Editing a nanobody against MoeA

Target, molybdopterin molybdenumtransferase MoeA from a Planctomycetales bacterium: MTHDQAKRLFRKAVECLVDEGGPVKERLLIAYASQLSRIAPSELPPKMVSGFDGFQVKLGQDEVVGDRGNAAAEIAKMSDAEASDIARAVFAMFCDLHDIE

Starting nanobody, numbered sequentially along the chain: QVQLVESGGGLVQAGGSLRLSCAASGRNYRIEFVGWFRQAPGKERDIVAAIIDDDDSTYYADSVKGRFTISRDNAKNTVYLQMNSLKPEDTAVYYCNAGSESRRTGRTRMSWGQGTQVTVSS

This is the structural model for those sequences.
């Protein structure tokens, strides 16, 4: 399985995180809401699914019907340091998915 | 590159309403995300609301849930923020942001508007 869709969405998420426009919490919301929230766990290598699921739960993903969770509210509660740690985790997952050392 | 023009700000009494508009222009892009952010005097810019192109899913900060509604009019290439039951603490400069993908390269870029002032008086 090539995981092409997940690879594209992670790359685009990293592009949002490294963009010059604004504080890390804003860039994290954009990266998650516009890109990462579109990834189904089945599109990931099995070894990454648990980590990605934990990441989504941290951003407010839940089982409410028709609701992708409330990433805006969860990110708004974060410090910049917490948001930066999450951005680093996104980059780590990007590297794992793309086999980047 | 996408250009954004904000409008609709102004002075309003507490309990009142305003509708902000963010009109997007430009060619060879697809808007994937539009967000509203605000910055009150002496504070950091903060998240207000967002709408996703994919399925029009919306996100809201807890402080505005039930009072603010984000919506999109694709025919006008415009995103709206309907702000009801306004409070003095909603006073801020409101900024529109769009995340867009180049149709030519597939690369993602963010664009910001210049901001529009919203002032809520008692």
């Amino acid at each position: 399985m090539t995981h092409d869709q997940a690879k594209r969405l992670f790359r685009k998420a990293v592009e949002c995180l490294v963009d010059e426009g604004g504080p890390v919490k804003e860039r994290l919301l954009i990266a998650y809401a516009s890109q990462l929230s579109r990834i189904a766990p089945s599109e990931l290598p099995p070894k990454m699914v648990s980590g990605f699921d934990g990441f989504q739960v941290k951003l407010g993903q839940d089982e409410v019907v028709g609701d992708r969770g409330n990433a805006a509210a969860e990110i708004a509660k974060m410090s910049d340091a917490e948001a930066s740690d999450i951005a680093r985790a996104v980059f780590a997952m990007f590297c794992d998915l793309h086999d980047i050392e | 590159q996408v250009q954004l023009v904000e409008s609709g700000g102004g002075l309003v009494q507490a309990g009142g309403s305003l509708r902000l508009s963010c009109a997007a222009s430009g060619r060879n892009y697809r808007i994937e995300f539009v967000g509203w952010f605000r910055q009150a005097p002496g504070k950091e810019r903060d998240i207000v609301a967002a709408i996703i192109d994919d399925d029009d899913s919306t996100y809201y900060a807890d402080s505005v849930k039930g009072r603010f509604t984000i919506s999109r009019d694709n025919a006008k290439n415009t995103v709206y923020l309907q702000m009801n039951s306004l409070k003095p603490e909603d006073t801020a400069v409101y900024y529109c942001n769009a995340g867009s993908e180049s149709r030519r390269t597939g690369r993602t870029r963010m664009s910001w508007g210049q901001g529009t002032q919203v002032t809520v008086s008692s």

All structures and binding effects here are inferred by computation, not observed in experiments.

Design 1. Placed in CDR3 of the starting nanobody, p.Met110Pro shifts predicted binding very unfavorably. Met110 lies against target Asp19, Arg27 and Ile30, and its backbone hydrogen-bonds to Asp19. The variant has no reliable placement on the target. Proline lacks an amide hydrogen and restricts the backbone, which may disrupt that bond. The start remains the running best.

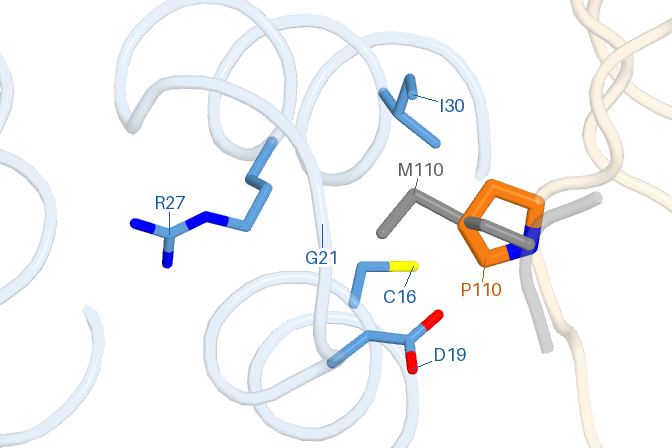
The p.Met110Pro site, with the old side chain gray, the new one orange, and target residues including Asp19, Arg27 and Ile30 blue. Only one of the repeated predictions is pictured each time, with dashes for its possible hydrogen bonds; a bond that most other predictions lack is treated as absent in the text.

Design 2. Under p.Arg107Pro, in CDR3, predicted binding is worse. Arg107 forms a salt bridge with target Glu15 near the like-charged target Arg11, whereas proline rests on target Lys12. The binder shifts, separating its Glu32 from target Lys12 and its Phe33 from target Ile30. A stiffened loop may be responsible, and the edit is dropped.

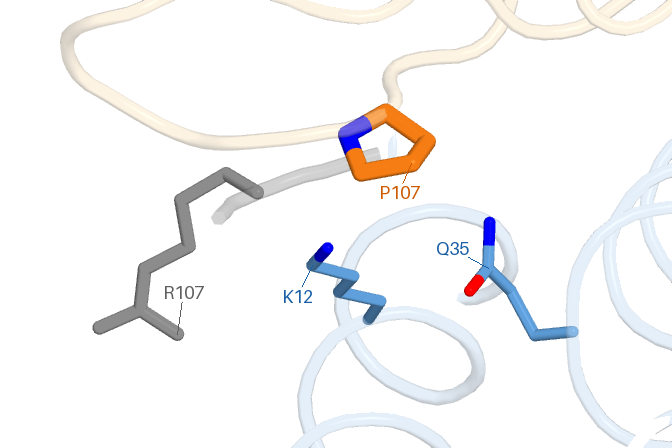
The p.Arg107Pro site with target Lys12 and Gln35, the old binder laid onto the new pose.

Design 3. The CDR3 mutant p.Thr108Tyr looks like an improvement in the prediction. Threonine offers only a backbone hydrogen bond to target Glu15. Tyrosine keeps it, lies against target Lys12, Glu15, Cys16 and Gln35, and hydrogen-bonds to Gln35. The ring probably covers helical surface that threonine is too short to fill. This becomes the running best.

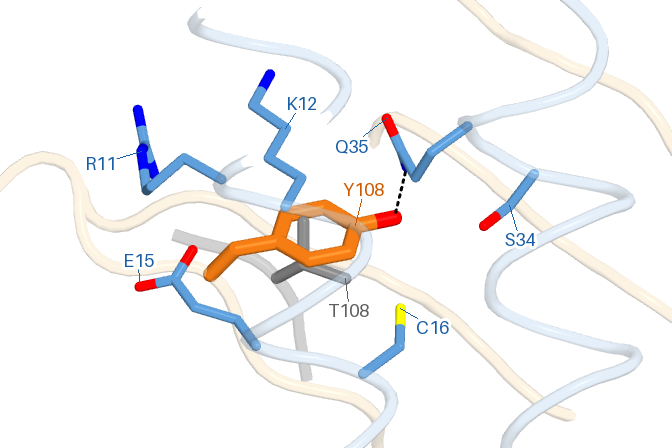
The p.Thr108Tyr site with target Lys12, Glu15, Cys16 and Gln35.

Design 4. For the variant with p.Glu32Tyr in CDR1 and p.Asn97Met in CDR3, computed binding strength shrinks sharply. Glu32 pairs with target Lys12, while Asn97 only grazes target Ile30. No dependable complex emerges for the variant. Losing the charge pair could matter, as could the added bulk, but the edits cannot be separated. Neither is kept.

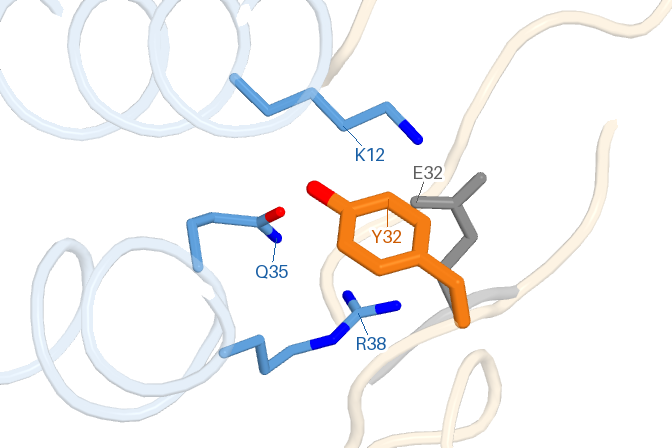
The p.Glu32Tyr site with target Lys12, Gln35 and Arg38, the variant laid onto the earlier pose.

Design 5. Relative to the running best, p.Tyr59Glu in CDR2 reduces predicted binding. Tyrosine leans on target loop residues Arg68 and Gly69. Glutamate gains a salt bridge to that arginine, but the binder moves, parting its Ile47 from target Leu29 and its Arg107 from target Glu15. The new charge pair apparently does not repay those losses, and the edit is dropped.

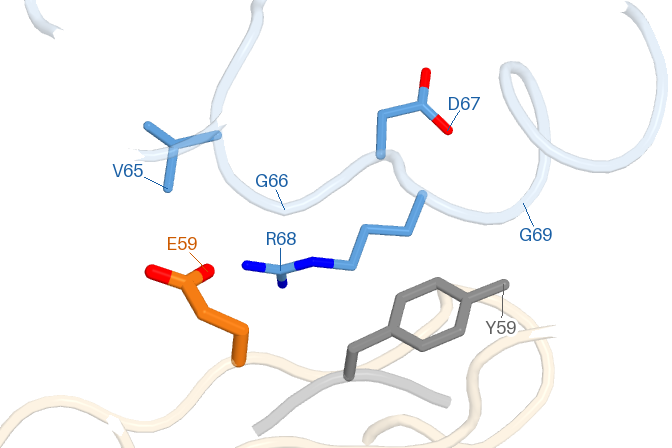
The p.Tyr59Glu site with target Asp67, Arg68 and Gly69.

Design 6. The binder with p.Phe33Leu in CDR1 and p.Glu101Arg in CDR3 is expected to bind far less avidly than the running best. Phe33 contacts target Ile30 and Ser34, and Glu101 forms a salt bridge with target Lys12. The variant's position is uncertain. Arginine beside that lysine plausibly turns attraction into repulsion, though the missing ring may also contribute. Both edits are discarded.

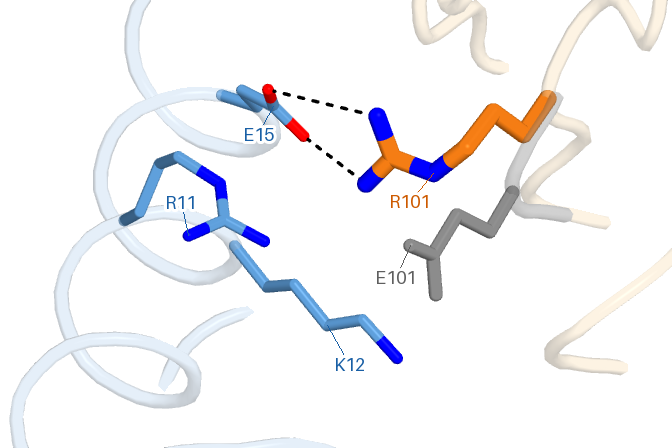
The p.Glu101Arg site with target Arg11, Lys12 and Glu15.

Design 7. Placed in the running best, p.Tyr108Asn shifts modelled binding strongly for the worse. Tyrosine spans target Lys12, Glu15, Cys16 and Gln35, while the asparagine variant finds no convincing fit. A small polar amide seems unable to replace the broad ring, so Tyr108 stays.

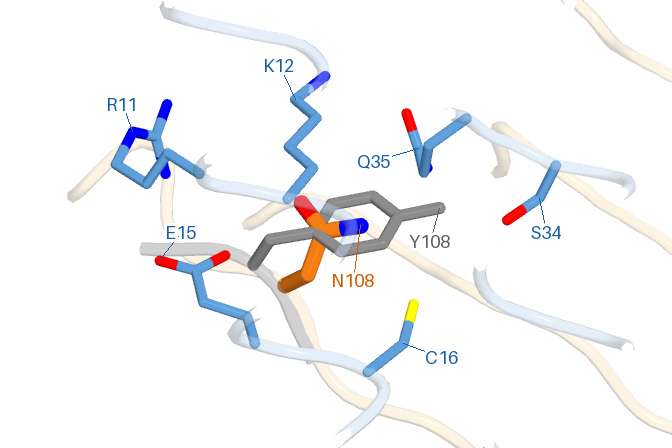
The p.Tyr108Asn site with target Lys12, Glu15, Cys16 and Gln35.

Design 8. Under p.Phe33Leu alone, predicted binding is worse. Phenylalanine reaches target Ile30 and Ser34, but leucine holds no consistent contact, suggesting that hydrophobicity without the ring's reach is insufficient. The loss is smaller than in design 6, which implies that p.Glu101Arg does additional harm there. Phe33 stays.

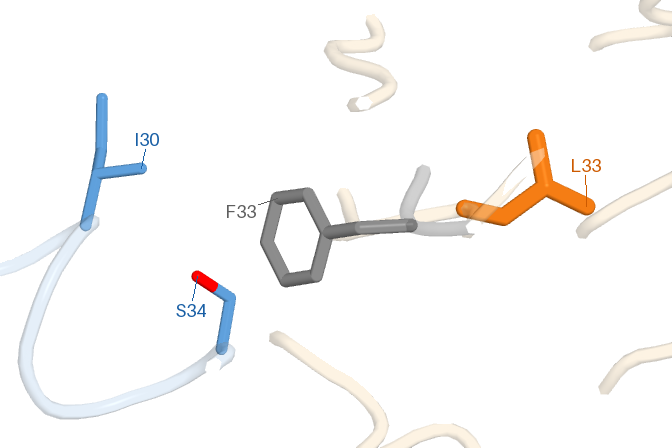
The p.Phe33Leu site with target Ile30 and Ser34.

Design 9. The mutant with p.Phe33Val and p.Tyr59Trp looks like a step backward in the prediction. Valine touches target Ser34 but no longer Ile30. Tryptophan keeps the contacts with target Arg68 and Gly69, adds Ala72, and hydrogen-bonds to the Arg68 backbone. Design 8 makes the shortened residue 33 a likely cause, although tryptophan's own effect is unknown. Neither edit is kept.

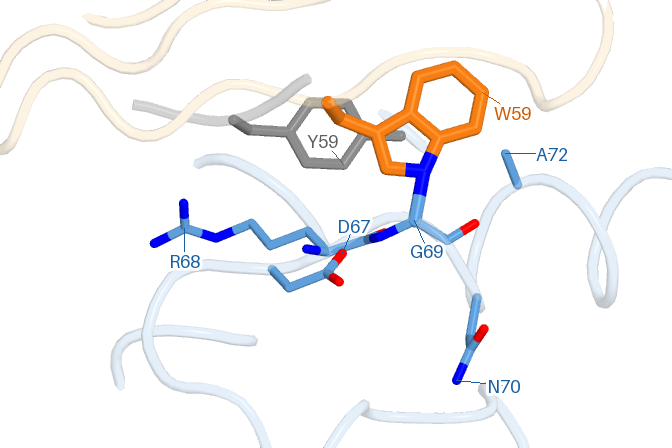
The p.Tyr59Trp site with target Arg68, Gly69 and Ala72.

Design 10. For the variant with p.Tyr59Phe and p.Arg107Ile, computed binding strength persists at about the same level. Phenylalanine meets target Arg68 and Gly69 as tyrosine does, so the hydroxyl appears dispensable. Isoleucine gives up the salt bridge to target Glu15 and only brushes that residue. The running best is unchanged.

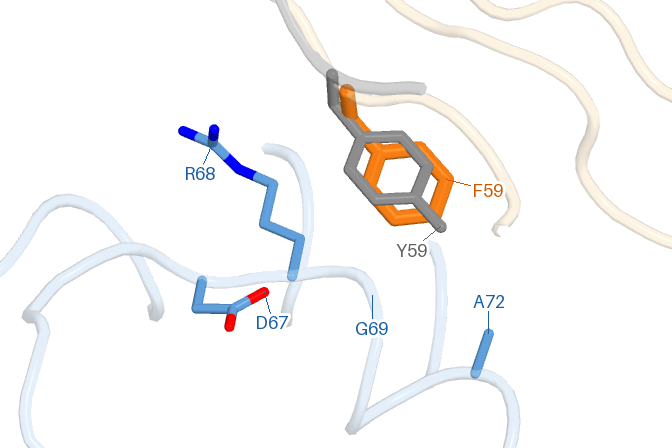
The p.Tyr59Phe site with target Arg68, Gly69 and Ala72.

Design 11. On its own, p.Arg107Ile does essentially nothing to predicted binding. The salt bridge to target Glu15 goes, but so does the like charge near target Arg11, which now pairs with binder Glu101. These changes may cancel. The result also suggests that design 2 suffers from proline itself more than from losing arginine. The edit is not carried forward.

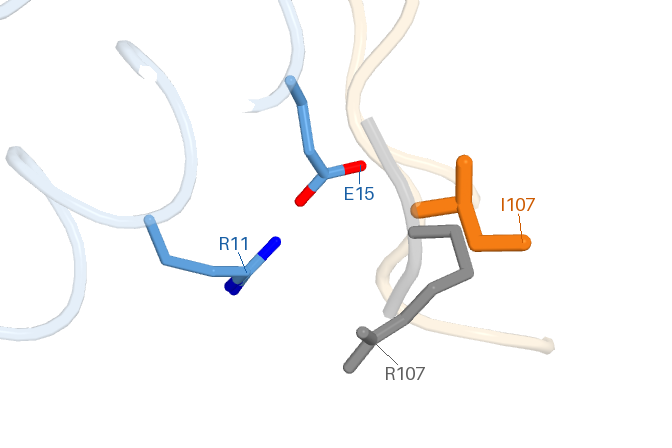
The p.Arg107Ile site with target Arg11 and Glu15.

Design 12. The binder with p.Tyr59Leu is expected to bind more avidly than the running best. Leucine stays against target Arg68 and lets go of Gly69, while binder Arg107 no longer sits close to target Arg11. Less repulsion may help, but the contacts do not clearly explain the gain. The running best now carries Leu59 and Tyr108.

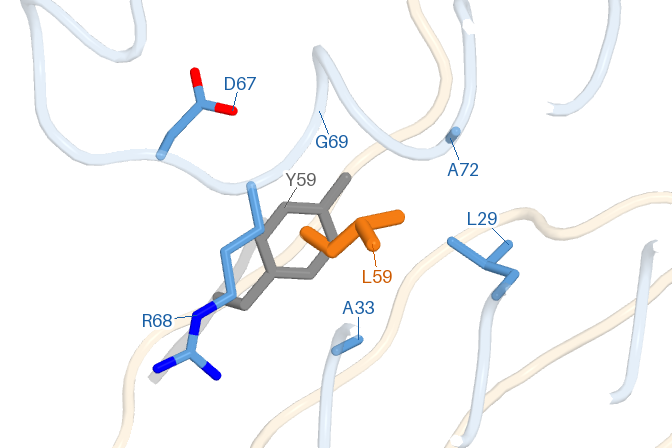
The p.Tyr59Leu site with target Arg68, Gly69 and Ala72.

Design 13. Placed together in the running best, p.Ser57Tyr in CDR2 and p.Glu101His in CDR3 shift predicted binding very unfavorably. Residue 57 trades a hydrogen bond to target Arg68 for packing, and binder Ile52 and Leu59 both lose touch with that arginine. Histidine scarcely reaches target Lys12, where glutamate makes a salt bridge. Either lost polar interaction could be responsible, and both edits are dropped.

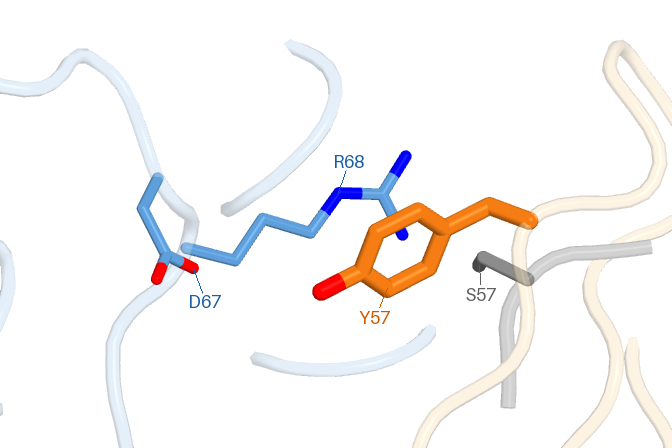
The p.Ser57Tyr site with target Asp67 and Arg68.

Design 14. Under p.Phe33Asn, modelled binding is worse. Asparagine retains target Ser34 but loses Ile30, and the hydrogen bond from binder Tyr108 to target Gln35 also disappears. As with leucine and valine, the smaller side chain misses target Ile30, which supports a need for the ring. Phe33 stays.

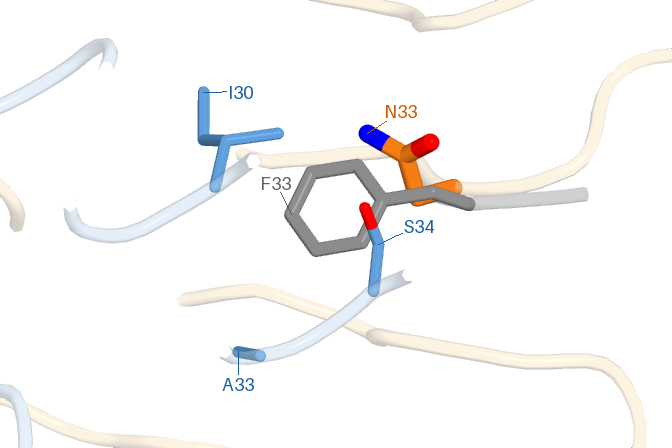
The p.Phe33Asn site with target Ile30, Ala33 and Ser34.

Design 15. The mutant with p.Phe33Ser and p.Tyr108Asn looks like a large step backward in the prediction. It removes one ring from target Ile30 and Ser34 and another from the surface around target Cys16, leaving no trustworthy bound arrangement. Since p.Tyr108Asn alone is very damaging in design 7, serine's share is unclear. Neither edit is kept.

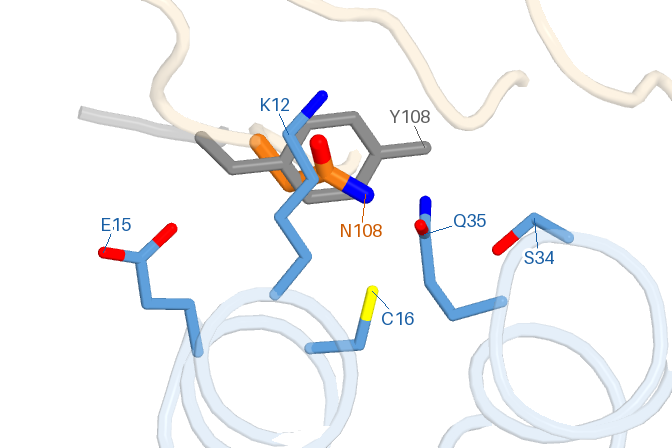
The p.Tyr108Asn site with target Lys12, Cys16, Ser34 and Gln35.

Design 16. For the variant with p.Asp55Glu in CDR2 and p.Tyr108Thr in CDR3, predicted binding strength shrinks greatly. Asp55 forms a salt bridge with target Arg68, which the longer glutamate hardly contacts despite having the same charge. Threonine hydrogen-bonds to target Glu15 and touches Lys12, but loses Cys16 and Gln35. Undoing design 3 probably costs something, and binder Ser57 also loses its bond to target Arg68. Both edits are discarded.

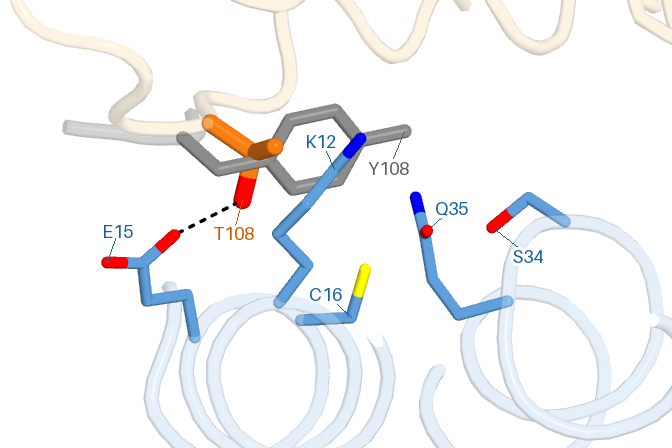
The p.Tyr108Thr site with target Lys12, Glu15, Cys16 and Gln35.

Design 17. Relative to the running best, p.Tyr108Phe with p.Met110Ile improves predicted binding. Phenylalanine gives up the hydrogen bond to target Gln35, stays against Lys12 and Cys16, and reaches Ile30. Isoleucine adds target Cys16 and Arg27 to methionine's contacts with Asp19 and Ile30. Both backbone hydrogen bonds survive. Fuller nonpolar packing around target Cys16 and Ile30 may explain the gain, though neither edit can be credited alone. Both are kept.

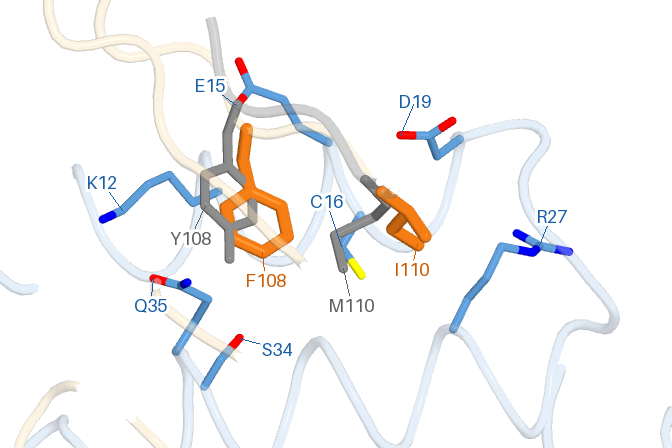
The p.Tyr108Phe and p.Met110Ile sites with target Lys12, Glu15, Cys16, Asp19 and Arg27.

Design 17 is the overall best, differing from the start by p.Tyr59Leu, p.Thr108Phe and p.Met110Ile. It is predicted to bind far better than the start, and its interface is modelled with confidence.

Final sequence: QVQLVESGGGLVQAGGSLRLSCAASGRNYRIEFVGWFRQAPGKERDIVAAIIDDDDSTLYADSVKGRFTISRDNAKNTVYLQMNSLKPEDTAVYYCNAGSESRRTGRFRISWGQGTQVTVSS

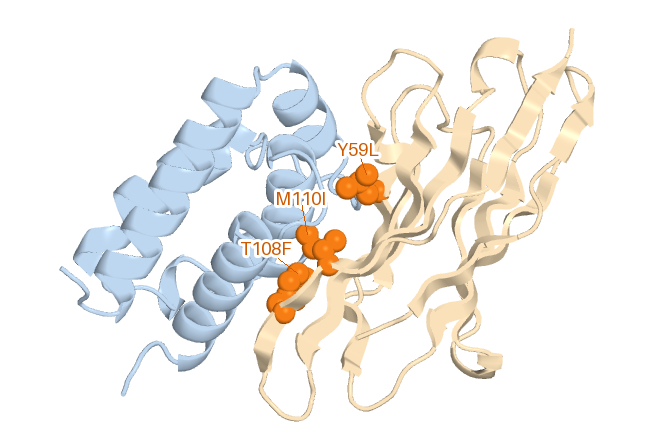
The whole final complex, with the target pale blue, the binder pale orange, and side chains that differ from the start as orange spheres.

The predictions favor a binder that covers the target helices around Cys16, Ile30 and Ser34 with nonpolar side chains. That means phenylalanine at binder position 33 and an aromatic ring at 108, with Phe108 and Ile110 the best pairing tried. The backbones of 108 and 110 hydrogen-bond to target Glu15 and Asp19. Beside the target's Arg68 loop, leucine is the favored residue at binder position 59.

Around this core, the predictions favor keeping binder Glu32 and Glu101 against target Lys12, and binder Asp55 and Ser57 against target Arg68, although that evidence comes from paired edits. Binder position 107 tolerates losing its charge. The predictions disfavor proline at 107 or 110, smaller side chains at 33, small polar ones at 108, glutamate at 59 and, probably, a positive charge at 101.